A tryptophan sat on the helix beside a strand edge in the target, the PH domain of human Pleckstrin homology domain-containing family A member 1. It offered a nonpolar foothold in a site otherwise rich in charged side chains. The starting design, a 91-residue minibinder, reached it with an N-terminal loop and laid the first of its three helices across the polar surface nearby.

Target sequence: QNRICGFLDIEENENSGKFLRRYFILDTREDSFVWYMDNPQNLPSGSSRVGAIKLTYISKVSDATKLRPKAEFCFVMNAGMRKYFLQANDQQDLVEWVNVLNKAIK

Starting binder: LYSESMSRRERRRHFFRQERAYLQMKLRKYRRRAASGSPEAQEIIRLILLLLRMLEEMERIDRAGGSSSRRYRRYLRYYYYFLRLAQSYDQ

Predicted structure:
């Protein structure tokens, strides 16, 4: 109800062109979008998260296929001065993620 | 994507769908690289095709009500092993 999760690929090093598969958790109650190496249920106890962004820091989420043409189903999150590029698994997944993220940041 | 309202059966069906979509996306990527003359892309393609066959078998077992079986759990364990192997080549 307050958590939406799933695997997405993310360009963790800005402009590297290398997308890494991570497990993302969108939690509107906690105002957070965090990601782990895998579903935390499959991780050793005490495994640290790979990254986190407070939803209030995200100003825009939009389709980024033109900006990253080699990455199918790509979208971008504008978070302060940084842009995070993510790759969904197919077109429907892209639309769903962009929609829920935009709802969450309003 | 998964929501808290999804049942366990819905989560399993969604798992098969999401993993298949991911592997198909990666298959397209590496087929383009193989077409451009990358010899290592063929090994990755074979791993992706193996993973897709494993997903088909797991889905078949699930439809027959066997998602709690030892056979299903073994397929899932091997699936993650070969998935991690394939991802180690992901460039």

Every structure here was computed, and every effect comes from a model's assessment of the interface, with nothing measured. Each trial was compared with the parent sequence, meaning the best design up to that point.

The first trial made the substitutions M54I and A86R, and the variant was predicted to bind about as well as the starting design. Neither position, in binder helices 2 and 3 respectively, held a steady contact before or after, so the parent sequence stood.

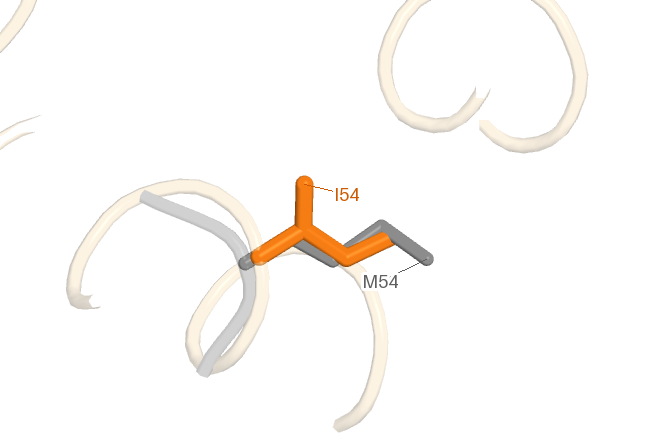
M54I, with the old side chain gray and the new one orange; target residues, blue in the close-ups, are too distant to appear here. Here and below, any dashes link polar atoms that lie close in one sampled model; a bond that most other predictions lack is treated as absent in the text.

When L1M and L76R were applied, predicted binding weakened. At the binder's N-terminus, methionine kept leucine's contacts with target Ile4, Glu96 and Trp97 and added Val100. Position 76, in helix 3, stayed clear of the target. These contacts did not explain the loss.

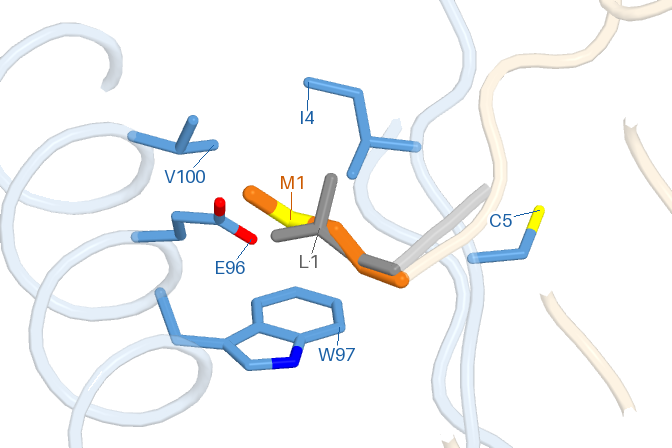
L1M among target Ile4, Cys5, Glu96, Trp97 and Val100.

Giving the binder Y2L and Q87D brought essentially no change in expected binding. Like tyrosine, leucine at loop position 2 lay against target Cys5 and shared a backbone hydrogen bond with it, a bond that needs no particular side chain. Position 87, in helix 3, only grazed target Arg21 in either form.

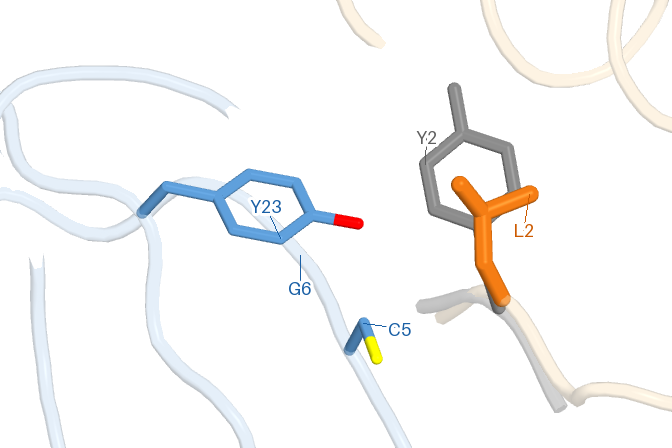
Y2L beside target Cys5, Gly6 and Tyr23.

Introducing E4Y and Q24E decreased the computed affinity. Binder Glu4 had tied the loop to the backbone of target Gln1, Asn2 and Arg3, whereas tyrosine merely rested on target Cys5. Position 24, in helix 1, made no lasting contact, so the lost hydrogen bonds were the likelier cause.

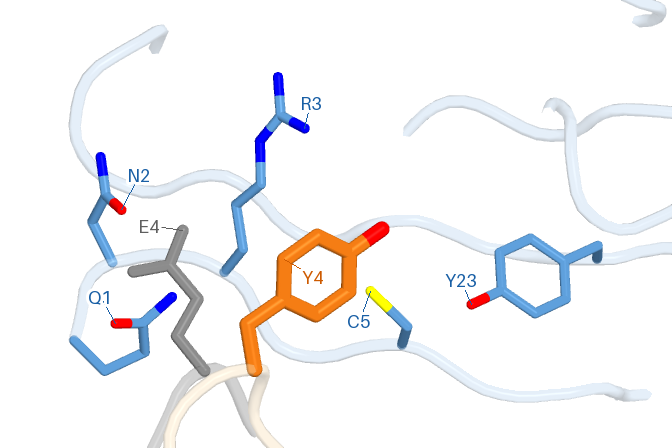
E4Y with target Gln1, Asn2, Arg3, Cys5 and Tyr23.

Next came Q18L and L76R, and predicted affinity improved. In helix 1, glutamine's hydrogen bond to target Asp93 gave way to leucine packing against the same residue, while binder Met25 gained contacts with target Glu72 and Phe73. An exposed hydrogen bond competes with water, so covering that surface may have been worth more. Binder Arg76 still had no steady partner, which pointed toward position 18 without proving it. Both substitutions were carried forward.

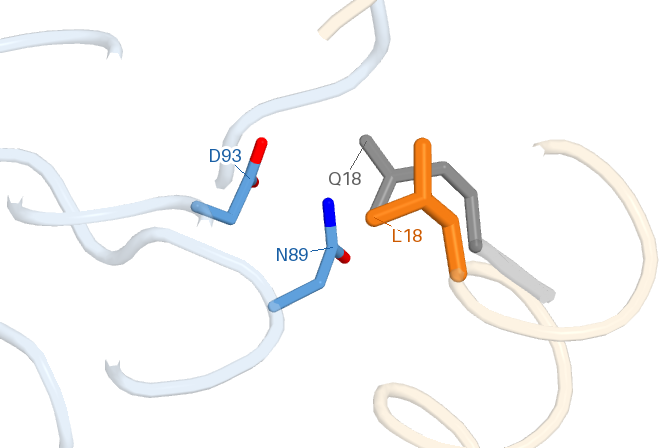
Q18L next to target Asn89 and Asp93.

With Y2V and L18S in place, the modelled binder engaged the target slightly less well than its new parent sequence did. Valine preserved both interactions with target Cys5, but serine gave up the packing on target Asp93 and only brushed Arg21 and Asn89. It was plausibly too small to cover the patch.

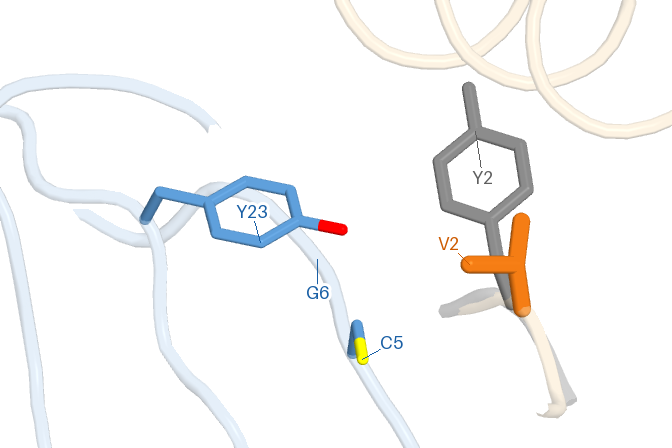
Y2V beside target Cys5, Gly6 and Tyr23.

The variant carrying F16Y and A41V was expected to bind about as well as the parent sequence. These positions, in helices 1 and 2, were off the interface before and after. A salt bridge appeared between binder Arg17 and target Glu96, to no evident benefit.

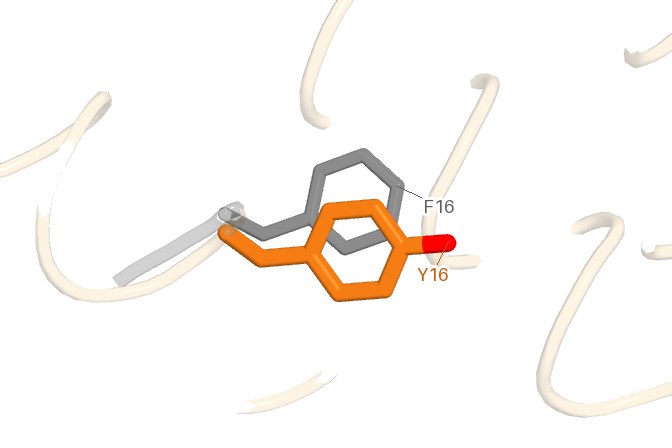
F16Y, with no target residue near enough to draw.

When E4Y and R28H were applied, predicted binding weakened sharply. Tyrosine kept the backbone pairing with target Arg3 but lost glutamate's additional hydrogen bond there. In helix 1, the shorter, mostly neutral histidine dropped arginine's salt bridge to target Glu72, and binder Met25 came away from target Glu72 and Phe73. Loosening two regions at once may explain the size of the fall.

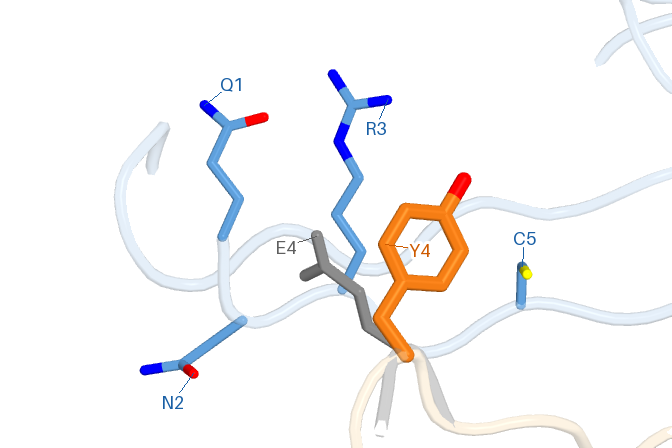
E4Y with target Gln1, Asn2, Arg3 and Cys5.

Taking on Y2W and R17L cost the binder predicted affinity. Tryptophan held on to target Cys5 and added contacts with Gly6 and Tyr23, but leucine in helix 1 could not replace arginine's salt bridge to target Asp90. The broken charge pair may have outweighed the extra packing, although the loop also lost contacts at binder positions 1 and 4.

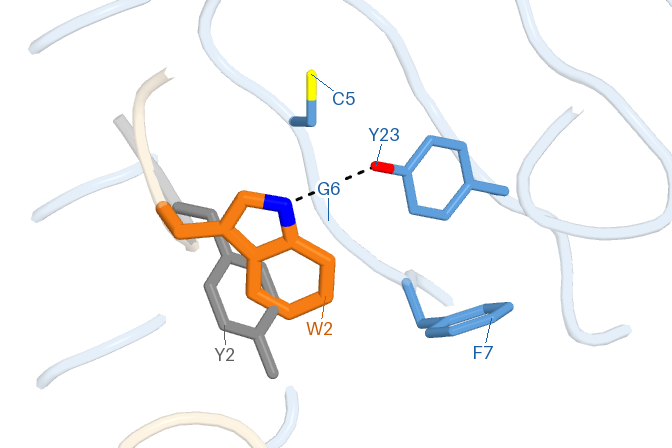
Y2W among target Cys5, Gly6, Phe7 and Tyr23.

The next trial paired L1M with A86R, and computed affinity improved. Methionine made the same contacts as leucine. In helix 3, arginine reached where alanine could not, forming a salt bridge with target Asp9 and a hydrogen bond to the backbone of target Phe19. Binder Tyr22 also gained contacts with target Asp9 and Asn89. Both substitutions joined the parent sequence. Each had appeared earlier in a pair that brought no gain, suggesting that their value depended on the surrounding sequence.

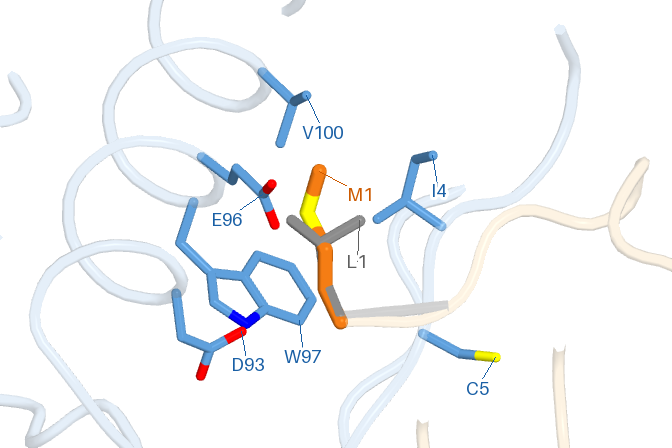
L1M among target Ile4, Cys5, Asp93, Glu96, Trp97 and Val100.

With R33D and R71L in place, the target was predicted to be held about as well as before. The pair removed positive charge from helices 1 and 3, but at sites without steady target contacts, which probably explained the indifference.

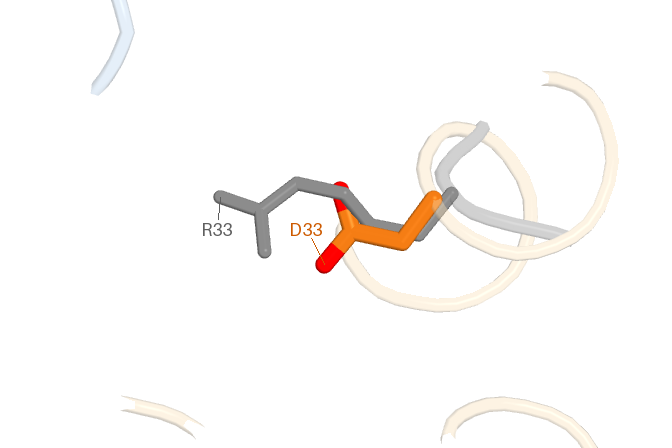
R33D, with no target residue within drawing distance.

The Y2S and A21T variant was predicted to bind worse than the parent sequence. Serine retained the backbone hydrogen bond to target Cys5 but lost the packing that tyrosine, leucine, valine and tryptophan had all supplied. In helix 1, threonine added hydrogen bonds to target Asp90 and the backbone of Asn89. Either these failed to compensate, or a branched side chain suited that close approach poorly.

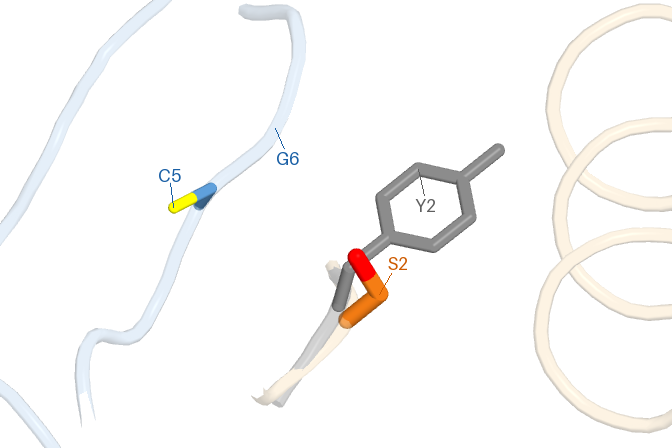
Y2S beside target Cys5 and Gly6.

When R76L and L83Q were applied to helix 3, modelled binding stayed about level. Binder Arg76 had by now acquired a salt bridge to target Asp38 and contact with Asn42, while leucine only skimmed Asn42. Position 83 remained at the fringe of target Arg21. That salt bridge thus appeared dispensable, though the parent sequence was retained.

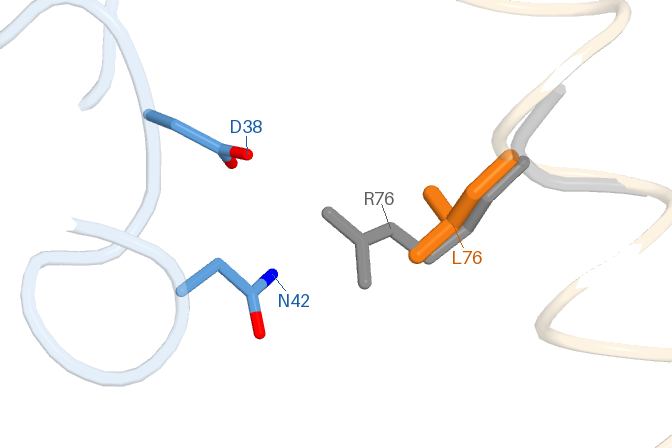
R76L near target Asp38 and Asn42.

Giving the binder M1L and R86E made little difference to expected binding. Leucine matched methionine's contacts, but glutamate lost arginine's links to target Asp9 and Phe19, and binder Tyr22 let go of target Asp9 and Asn89. The contacts did not explain why this cost so little, a reason for caution in crediting binder Arg86 with the earlier gain. Neither substitution was kept.

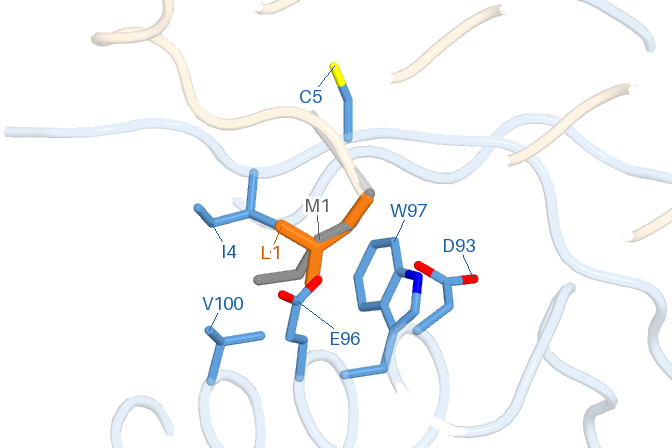
M1L among target Ile4, Cys5, Asp93, Glu96, Trp97 and Val100.

Introducing A21G and L83Q slightly increased predicted affinity. Glycine gave up alanine's packing on target Asp90, while target Asn89 gained a backbone hydrogen bond with binder Tyr22 and contact with binder Leu18. Glycine usually destabilizes a helix, but removing a methyl group may have let this one settle closer. Binder Gln83 also came to rest against target Arg21, so either substitution could have helped. Both were carried forward.

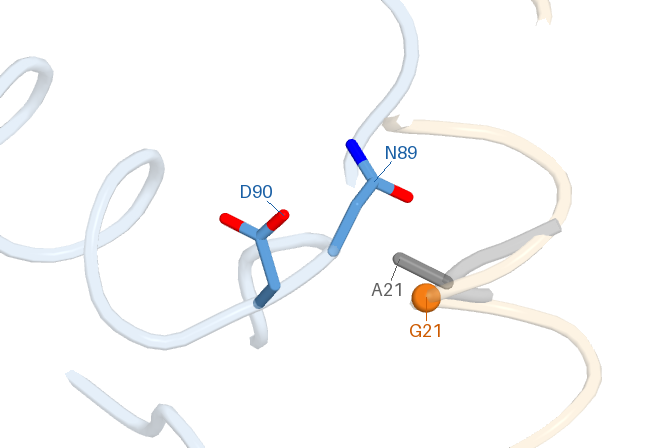
A21G next to target Asn89 and Asp90.

Then came L18Q and R86A, both returns to starting residues, and computed affinity worsened greatly. Glutamine left target Asp93 for contacts with Phe7, while alanine lost the bonds to target Asp9 and Phe19. Binder Gln83 and Gln87 also lost their packing on target Arg21 and Leu20, respectively. Because replacing binder Arg86 had been tolerated once, losing Leu18 was the stronger suspect, though this trial did not separate them.

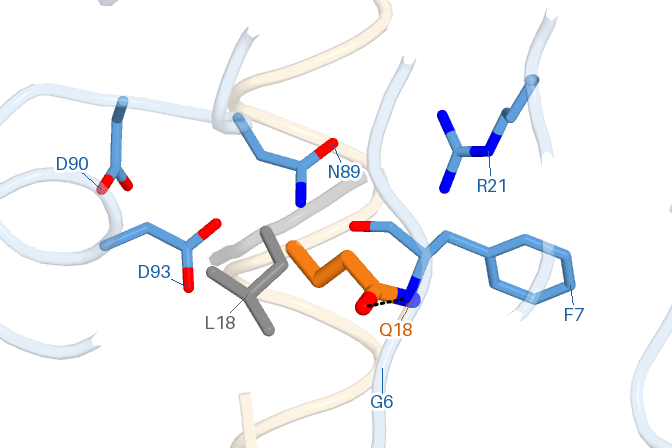
L18Q with target Gly6, Phe7, Arg21, Asn89, Asp90 and Asp93.

The best design overall came from the fifteenth trial and carried L1M, Q18L, A21G, L76R, L83Q and A86R. It was predicted to bind far better than the starting design, with a confidently modelled interface.

Final binder: MYSESMSRRERRRHFFRLERGYLQMKLRKYRRRAASGSPEAQEIIRLILLLLRMLEEMERIDRAGGSSSRRYRRYRRYYYYFQRLRQSYDQ

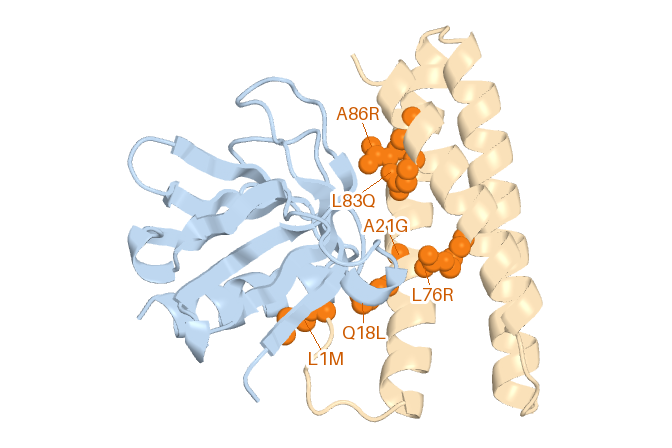
The final complex, with the target pale blue, the binder pale orange and the side chains that differ from the start as orange spheres.

For this target, the predictions favored an N-terminal loop anchored by methionine or leucine at position 1, against target Ile4, Trp97 and Val100. They favored enough side chain at position 2 to cover target Cys5, and glutamate at position 4 to hydrogen-bond with the target's backbone.

Along helix 1, the preferred design placed leucine at 18 over target Asn89 and Asp93, a very small residue at 21, tyrosine at 22 against target Asp9, Arg21 and Asn89, and methionine at 25 on target Glu72 and Phe73. Complementary charges surrounded this packing, with binder Glu19, Lys26 and Arg28 meeting target Arg21, Asp9 and Glu72, respectively, though positions 19, 22, 25 and 26 were never varied. Helix 3 added polar contacts through Arg76, Gln83 and Arg86, none shown to be essential alone.

The predictions disfavored pairs of substitutions that put serine at 2, tyrosine at 4, serine or glutamine at 18 or threonine at 21, or that removed the arginine at 17 or 28. Changes confined to positions away from the target made little predicted difference.